Client: Which surface of the target does this binder cover? The target is EthD, an ethyl tert-butyl ether degradation protein from Sphingomonadales, and we start from a 93-residue minibinder.

Target sequence: MAKLIVYYPRHEGHKFDRDYYKGTHMDVVNDAWGPHGLTGADVSWPYDDSQPFACLVALNFGSQDEIDAALGSPGTPGVLADVARFTDIEPAIYRTA

Starting binder: SLEELRELFDAEKEKLKGSSLSPFEAVVLFAIKAGIIIVKFGGSEEFIEIGKDKALELLEELSREKPVSSEDREKLRRMIEEFFKLVEELLKQ

Co-folded model of the target and the binder:
């Protein structure tokens, strides 16, 4: 069991389209990485405006090897290019064991 | 300006090269950040080419410093090429 956490640290005046992220972006992610062991995406929204991230998602995989395979897969360029459609925040990642 | 863009990409490349991230993670994060920066600066064919060139430089530098198979290097090269093609298409819409 391994998670790829993707989080979006807010900045003043940032944009983040929640409806697009939940719908279209997750469809893109699932289509690209479902074949590579992605079993779920747990999206978390900030409780209030004092929280440091505009969004945090936990992407669940079966192993670290599957995360590596997903990142290197043919669908990944589309996932990455789609980010600019919903946010101007530069994301960060955190991999769990 | 083009010089400001090069400086931003150079700084990001060096940050990711010096990180503990895997080559896939480093290239993925560079691509996303480059795409956001290109869109922010108004986007142009020149901005896209600079971003692509810097991503390819990052891949080459990581390949010299970390164990990256020839197969993985080719996967990352193709990912970089396809990503910047998609950014160009996005800006034309």
């Amino acid at each position: 069991m391994a998670k790829l956490i993707v989080y979006y640290p807010r900045h003043e005046g940032h944009k983040f389209d929640r409806d697009y992220y939940k719908g279209t972006h997750m469809d893109v992610v699932n289509d690209a990485w479902g074949p590579h062991g992605l079993t779920g995406a747990d999206v978390s929204w900030p409780y209030d405006d004092s929280q440091p991230f505009a969004c945090l998602v936990a992407l669940n995989f079966g192993s670290q090897d599957e995360i590596d395979a997903a990142l290197g897969s043919p669908g990944t360029p589309g996932v990455l290019a789609d980010v600019a459609r919903f946010t101007d925040i530069e994301p960060a990642i955190y991999r769990t064991a | 300006s083009l010089e400001e863009l090069r400086e931003l990409f150079d700084a990001e490349k060096e940050k990711l090269k010096g990180s503990s991230l895997s080559p896939f993670e480093a290239v993925v994060l560079f691509a996303i950040k480059a795409g956001i920066i290109i869109v922010k600066f108004g986007g142009s064919e020149e901005f896209i080419e600079i971003g692509k060139d810097k991503a390819l430089e990052l891949l080459e530098e990581l390949s010299r410093e970390k164990p990256v198979s020839s197969e993985d290097r080719e996967k990352l090269r193709r990912m970089i090429e396809e990503f910047f093609k998609l950014v160009e298409e996005l800006l034309k819409q």

Consultant: It covers a helical stretch of EthD from Leu71 to Arg85, the loop through Pro91, and strand residues Ile93 and Arg95, mainly using its own helices 2 and 4. Every structure and change in binding we discuss is computed rather than measured.

Client: Each design builds on the best so far, the working design. Quick check on E25K with I32V: gain, loss, or wash?

Consultant: A large predicted loss. On helix 2, binder Glu25 forms a salt bridge with target Arg95, and binder Ile32 rests against target Leu80, Val83 and Pro91. The variant cannot be placed reliably. Charge reversal and a smaller hydrophobic side chain could both contribute.

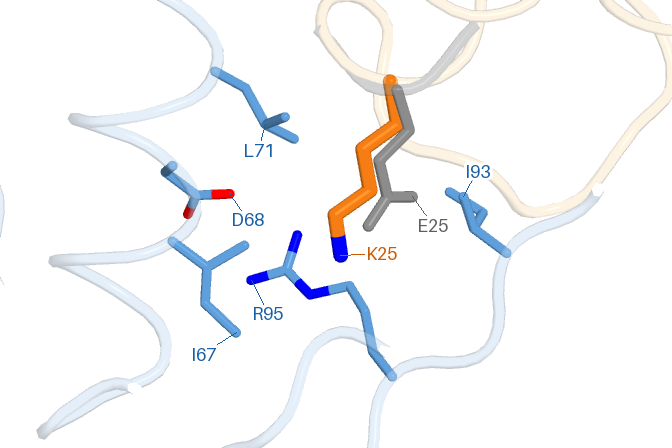
E25K is overlaid on the earlier pose near target Ile93 and Arg95, with the old side chain gray, the new one orange and target residues blue. Dashes in these pictures mark polar contacts in a single prediction; the text follows the consensus of the predictions, so the two can differ.

Client: Following I32V and I36Y, how does the binder compare with the working design?

Consultant: It is predicted to bind far worse. Binder Ile36, a turn beyond Ile32, meets target Val83, Asp88 and Glu90. No dependable complex emerges, so I can only suggest that tyrosine crowds the loop or valine leaves a gap.

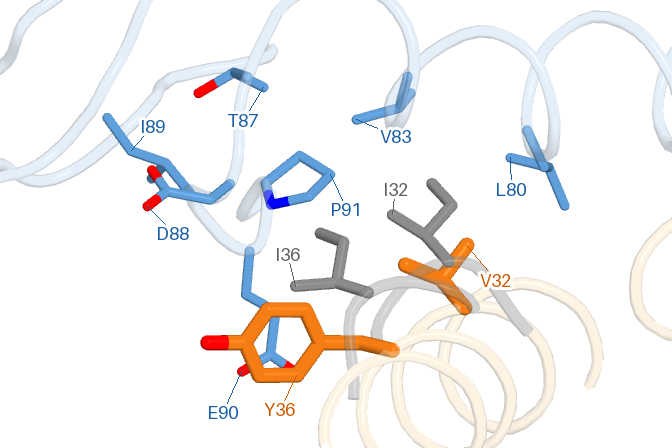
I36Y and I32V are shown with target Leu80, Val83, Asp88 and Glu90.

Client: Which direction does binding move with V28S and F83H?

Consultant: Sharply downward, in the prediction. Binder Val28 and Phe83 converge on target Leu80 from helices 2 and 4, and the ring also covers target Pro77 and Ala81. The new arrangement is uncertain, but polar replacements probably suit this nonpolar patch poorly.

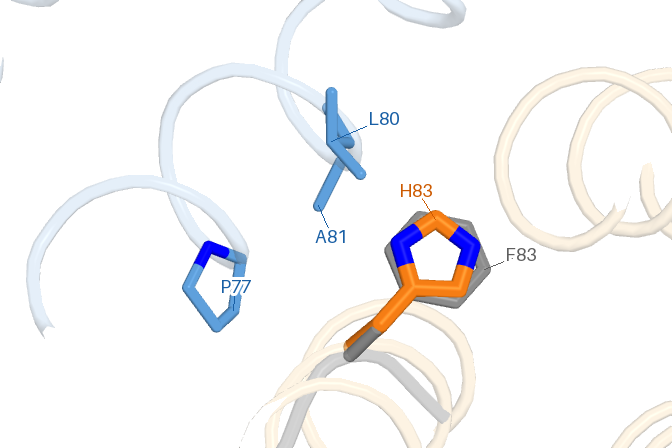
F83H is overlaid on the earlier pose beside target Pro77, Leu80 and Ala81.

Client: Is it true, as my colleague thinks, that M79A with F83L binds more poorly?

Consultant: Yes, predicted binding is much weaker. Binder Met79 lies against target Thr76 and Pro77, a turn from binder Phe83. Shrinking both may strip too much packing from helix 4, though there is no trustworthy pose to inspect.

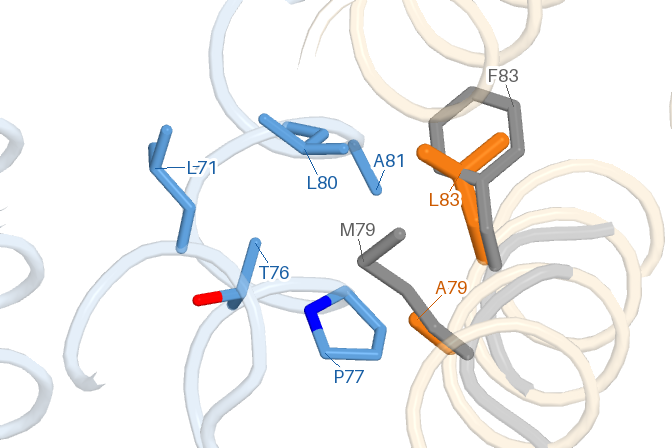
F83L and M79A are overlaid on the earlier pose near target Thr76, Pro77 and Leu80.

Client: Say we engineer in S22E and F24W. Gain, loss, or no real change?

Consultant: A large computed loss. Binder loop residue Ser22 grazes target Arg95, whereas glutamate finds no steady partner. Binder Phe24 touches target Leu71 and Gly72; tryptophan keeps only Gly72. Packing elsewhere against target Thr76, Ile93 and Arg95 also thins, suggesting a wider shift.

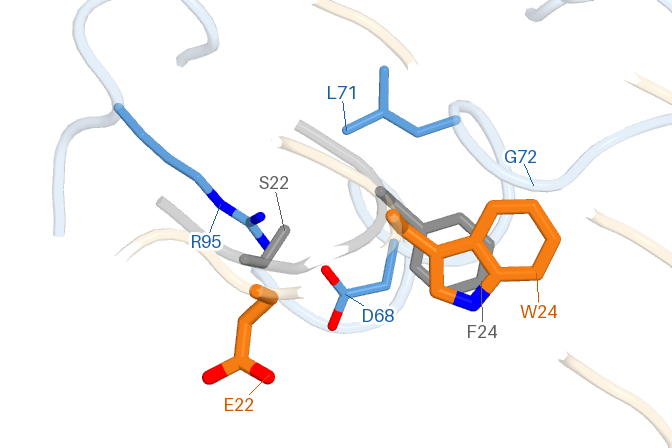
F24W and S22E appear with target Leu71, Gly72 and Arg95.

Client: Quick check on I36V with F83R: gain, loss, or wash?

Consultant: A heavy predicted loss, with no reliable docking. Valine trims the side chain facing target Val83, while arginine brings charge to the nonpolar patch around target Leu80. Either could be responsible.

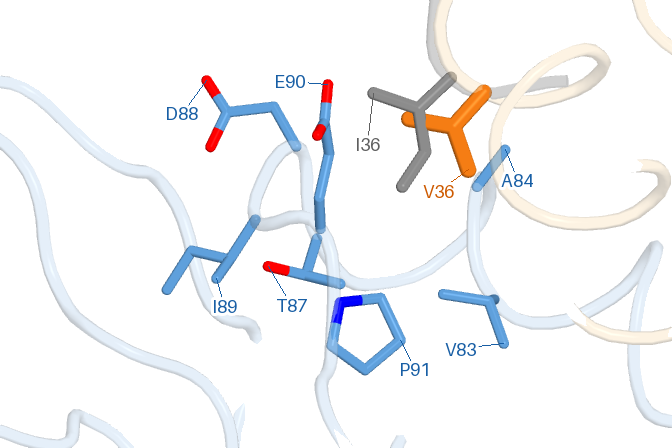
I36V is overlaid on the earlier pose near target Val83, Asp88 and Glu90.

Client: Following I36M and L86Q, how does the binder compare?

Consultant: Its modelled binding is far worse. Binder Met36 trades target Val83 and Asp88 for Ile89, keeping Glu90. Binder Leu86 sits against target Pro77 and Ala81, which glutamine only brushes. Binder Lys33 gains a salt bridge to target Glu90, but binder Ile32 loses target Val83; the lost packing seems to matter more.

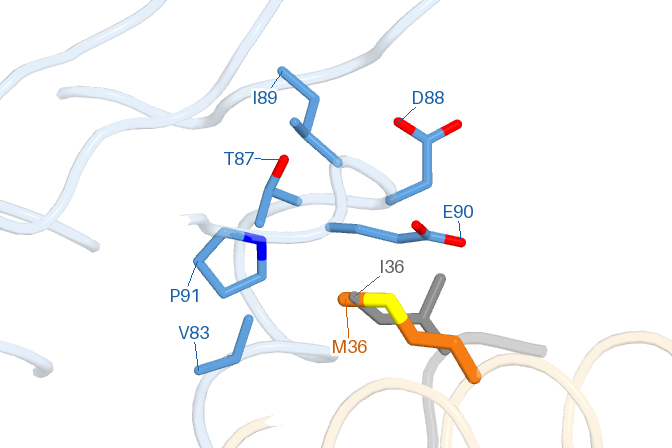
I36M is shown among target Val83, Asp88, Ile89 and Glu90.

Client: Which direction does binding move with L90M?

Consultant: Upward, by prediction, so this becomes the working design. Late in helix 4, binder Leu90 contacts target Arg85. Methionine keeps that and adds target Ala81, probably through its longer, flexible reach. Binder Ile36 also picks up target Ala84.

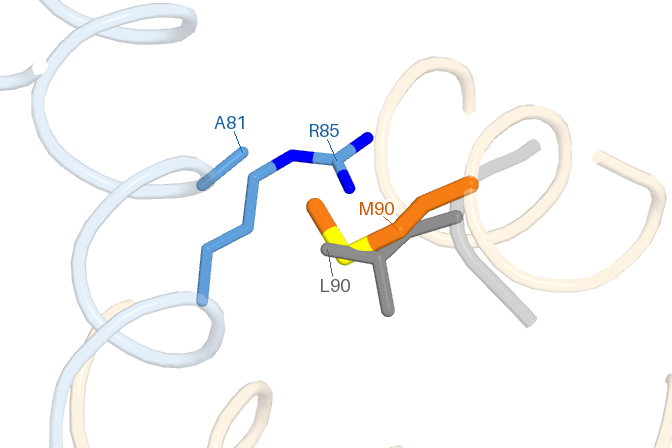
L90M appears beside target Ala81 and Arg85.

Client: Is my colleague's hunch true that F83I with L86F weakens binding?

Consultant: Yes, the predicted drop is large. Binder Phe83 and Leu86 both touch target Pro77. Moving the aromatic ring one turn along leaves no credible pose, which suggests that shape matters here as well as hydrophobicity.

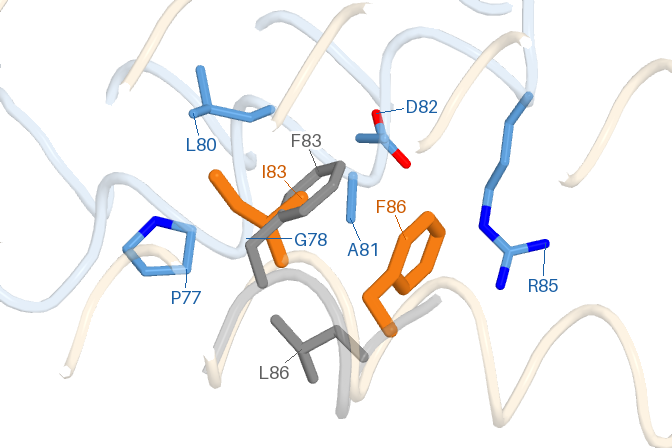
L86F and F83I are overlaid on the earlier pose near target Pro77, Leu80 and Ala81.

Client: Say we introduce L29E. Gain, loss, or no real change?

Consultant: A large predicted loss. Binder Leu29 presses against target Ile93 on the strand, while glutamate hardly reaches it. Binder Leu21, Val39 and Met79 lose contacts too, although binder Lys40 gains packing against target Asp88. A carboxylate is probably a poor cover for isoleucine's hydrocarbon.

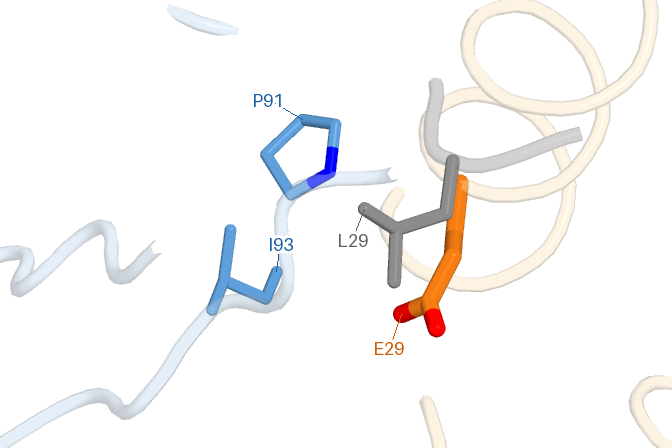
L29E is shown with target Pro91 and Ile93.

Client: Quick check on E25K with K40D: gain, loss, or wash?

Consultant: A steep computed loss. In the working design, binder Glu25 and Lys40 form salt bridges with target Arg95 and Asp88, respectively. Both reversals would put like charges together, a plausible cause, although the variant's placement is unresolved.

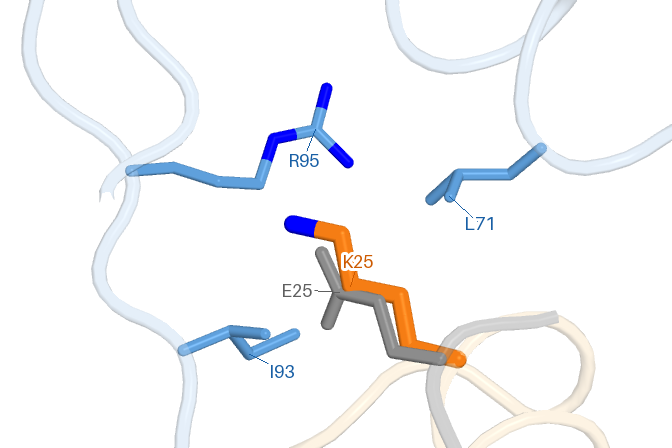
E25K is overlaid on the earlier pose beside target Leu71, Ile93 and Arg95.

Client: Following V39K and L86I, how does the binder compare?

Consultant: It is predicted to bind better, and both mutations join L90M in the working design. Binder Lys39 preserves valine's packing against target Ala84 and adds a hydrogen bond to that residue's backbone. Binder Ile86 touches target Pro77 and Ala81, where leucine now reaches just Pro77. Either addition may explain the gain.

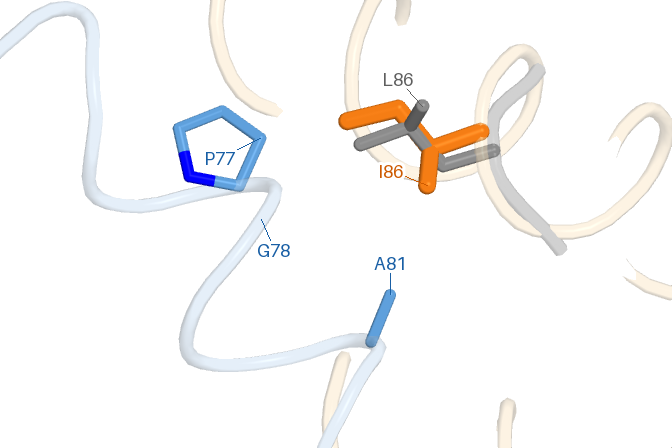
L86I appears with target Pro77, Gly78 and Ala81.

Client: Which direction does binding move with I36H and F83M?

Consultant: Far downward, as modelled. Binder Ile36 now contacts target Ala84 and Asp88, and binder Phe83 contacts target Leu80 and Ala81. Polar histidine and flexible methionine may fail to reproduce those fits, but no convincing complex is available to check.

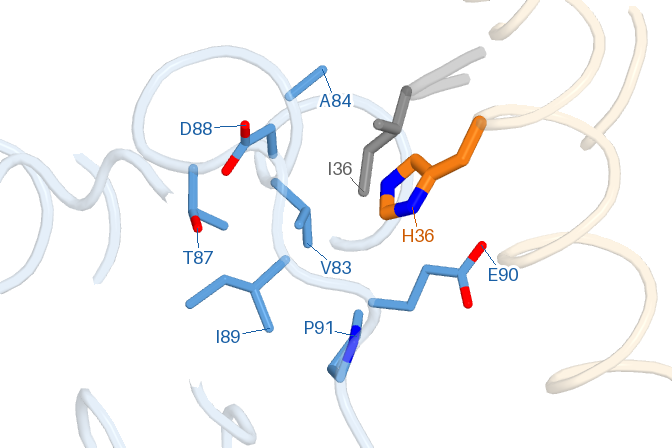
I36H is shown near target Val83, Ala84, Asp88 and Glu90.

Client: Does F24Y with A31M bind more poorly, as my colleague thinks?

Consultant: No, predicted binding is comparable, so neither is kept. Binder Tyr24 touches target Gly72 just as phenylalanine does. On the same helix, binder Met31 settles against target Leu80, which alanine only skims, yet the extra contact brings no clear net benefit.

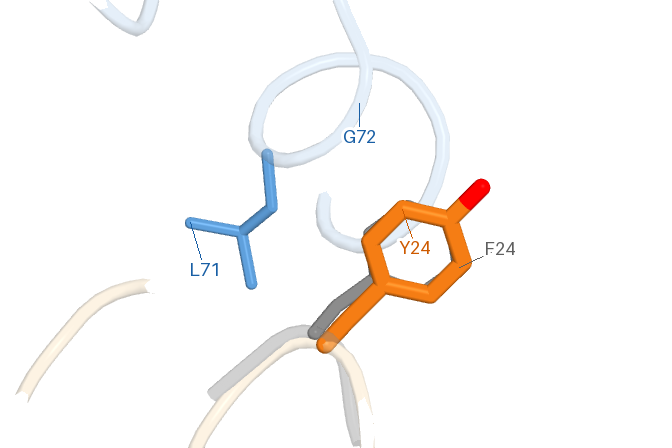
F24Y appears beside target Leu71 and Gly72.

Client: Say we build in F24S and K39Y. Gain, loss, or no real change?

Consultant: A large modelled loss. Binder Ser24 gives up target Gly72 and merely grazes Leu71. Binder Tyr39 stays against target Ala84 but lacks lysine's backbone hydrogen bond. Helix 2 may therefore loosen at both ends.

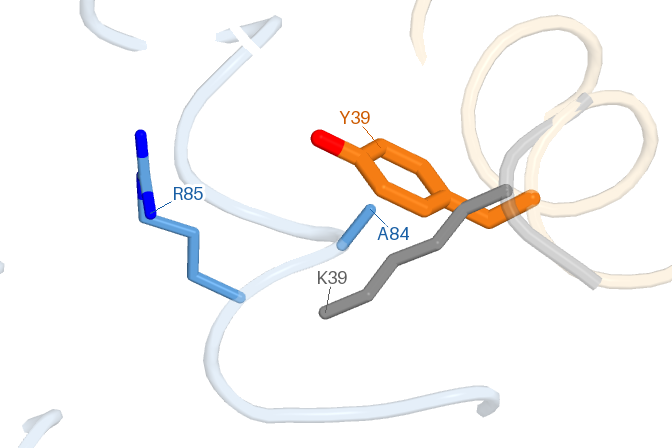
K39Y is shown with target Ala84 and Arg85.

Client: Quick check on K33R with F83Q: gain, loss, or wash?

Consultant: A major predicted loss. Binder Arg33 still leans on target Glu90, but exchanges lysine's salt bridge there for a hydrogen bond to the backbone of target Pro91. Binder Gln83 keeps target Leu80 and swaps Ala81 for Pro77. The missing salt bridge or an amide against nonpolar surface could be costly.

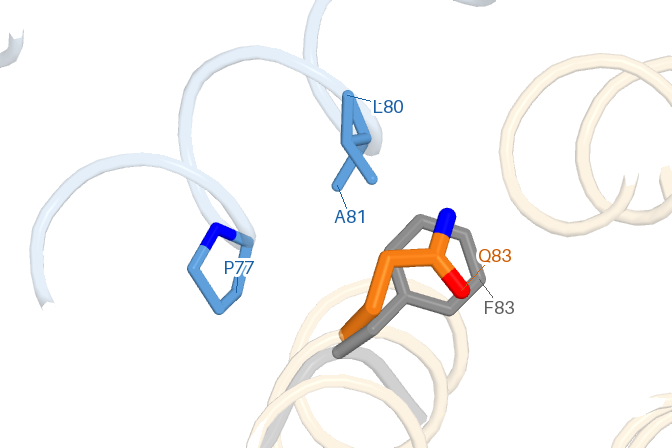
F83Q appears among target Pro77, Leu80 and Ala81.

Client: Following E12D, how does the binder compare?

Consultant: It is expected to bind comparably, and the working design stands. Binder Glu12, on helix 1, lies near the similarly charged target Glu90. Aspartate is shorter but leaves that pairing in place.

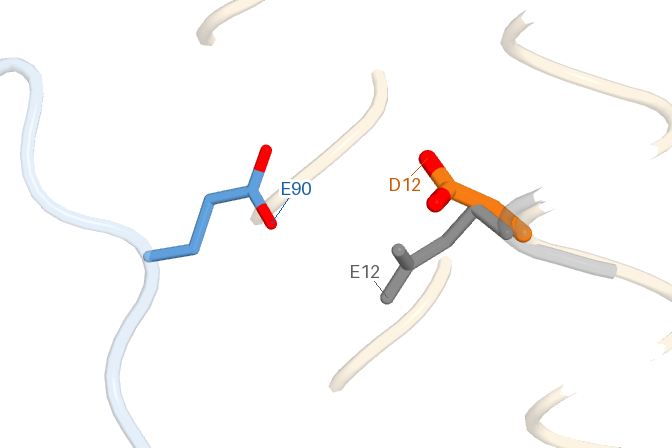
E12D is shown beside target Glu90.

Client: Which direction does binding move with F24I and A31L?

Consultant: Upward in the prediction, and both are carried forward. Binder Ile24 contacts target Leu71 instead of phenylalanine's partner, Gly72. Binder Leu31 rests on target Leu80, which alanine scarcely reaches. Matching aliphatic side chains plausibly helps, but methionine at 31 also reaches Leu80 without a net gain, and neither mutation can be credited alone.

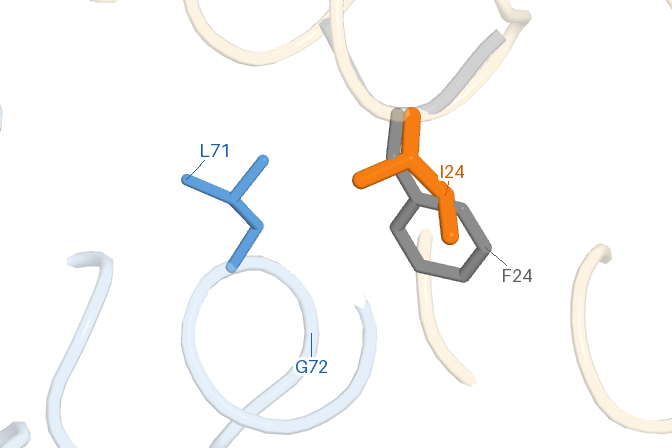
F24I appears with target Leu71 and Gly72.

Client: Is it true, as my colleague suspects, that E12Y weakens binding?

Consultant: No, computed binding is about the same, so binder Glu12 stays. Tyrosine replaces the like-charge pairing with packing and a hydrogen bond to target Glu90, while binder Ile36 loses its contact with that residue. These changes may offset each other.

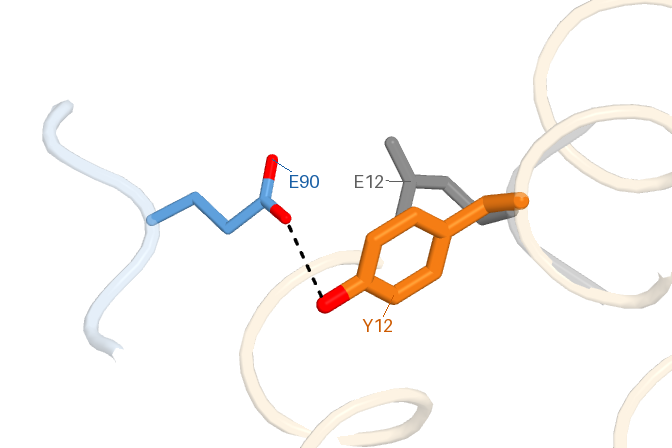
E12Y is shown next to target Glu90.

Client: Which design is best overall?

Consultant: The one carrying F24I, A31L, V39K, L86I and L90M. It is predicted to bind far better than the start, with a confidently modelled interface.

Final binder: SLEELRELFDAEKEKLKGSSLSPIEAVVLFLIKAGIIIKKFGGSEEFIEIGKDKALELLEELSREKPVSSEDREKLRRMIEEFFKIVEEMLKQ

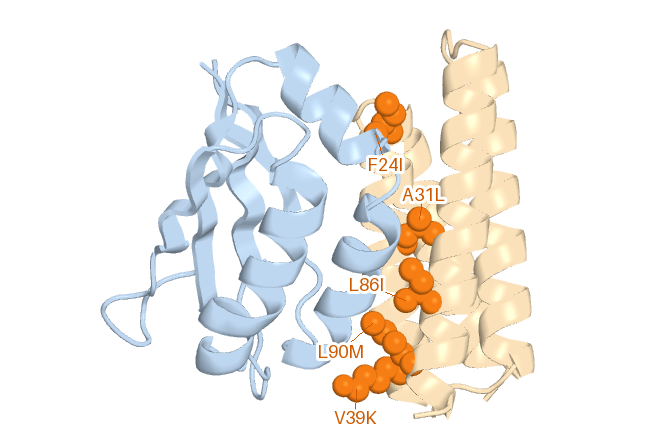
The final complex shows the target in pale blue and the binder in pale orange, with side chains that differ from the start as orange spheres.

Client: What does this target want from a binder?

Consultant: The predictions favor a closely fitted hydrophobic center. Binder Val28, Leu31, Ile32 and Phe83 surround target Leu80, binder Leu29 covers target Ile93, and binder Ile36 lies against the target loop. Around these, they favor binder Ile24 on target Leu71, binder Met79 and Ile86 on target Pro77, and binder Met90 spanning target Ala81 and Arg85. The favored polar links join binder Glu25 to target Arg95 and binder Lys39 to the backbone of target Ala84. Binder position 12 seems tolerant.

They argue against reversing salt-bridge charges, putting polar groups on the nonpolar patches, or shrinking central side chains. Every design replacing binder Ile32, Ile36 or Phe83 fares much worse in prediction, though always with a second mutation present. The clearest single-position lessons are to keep binder position 29 hydrophobic and to prefer methionine over leucine at 90.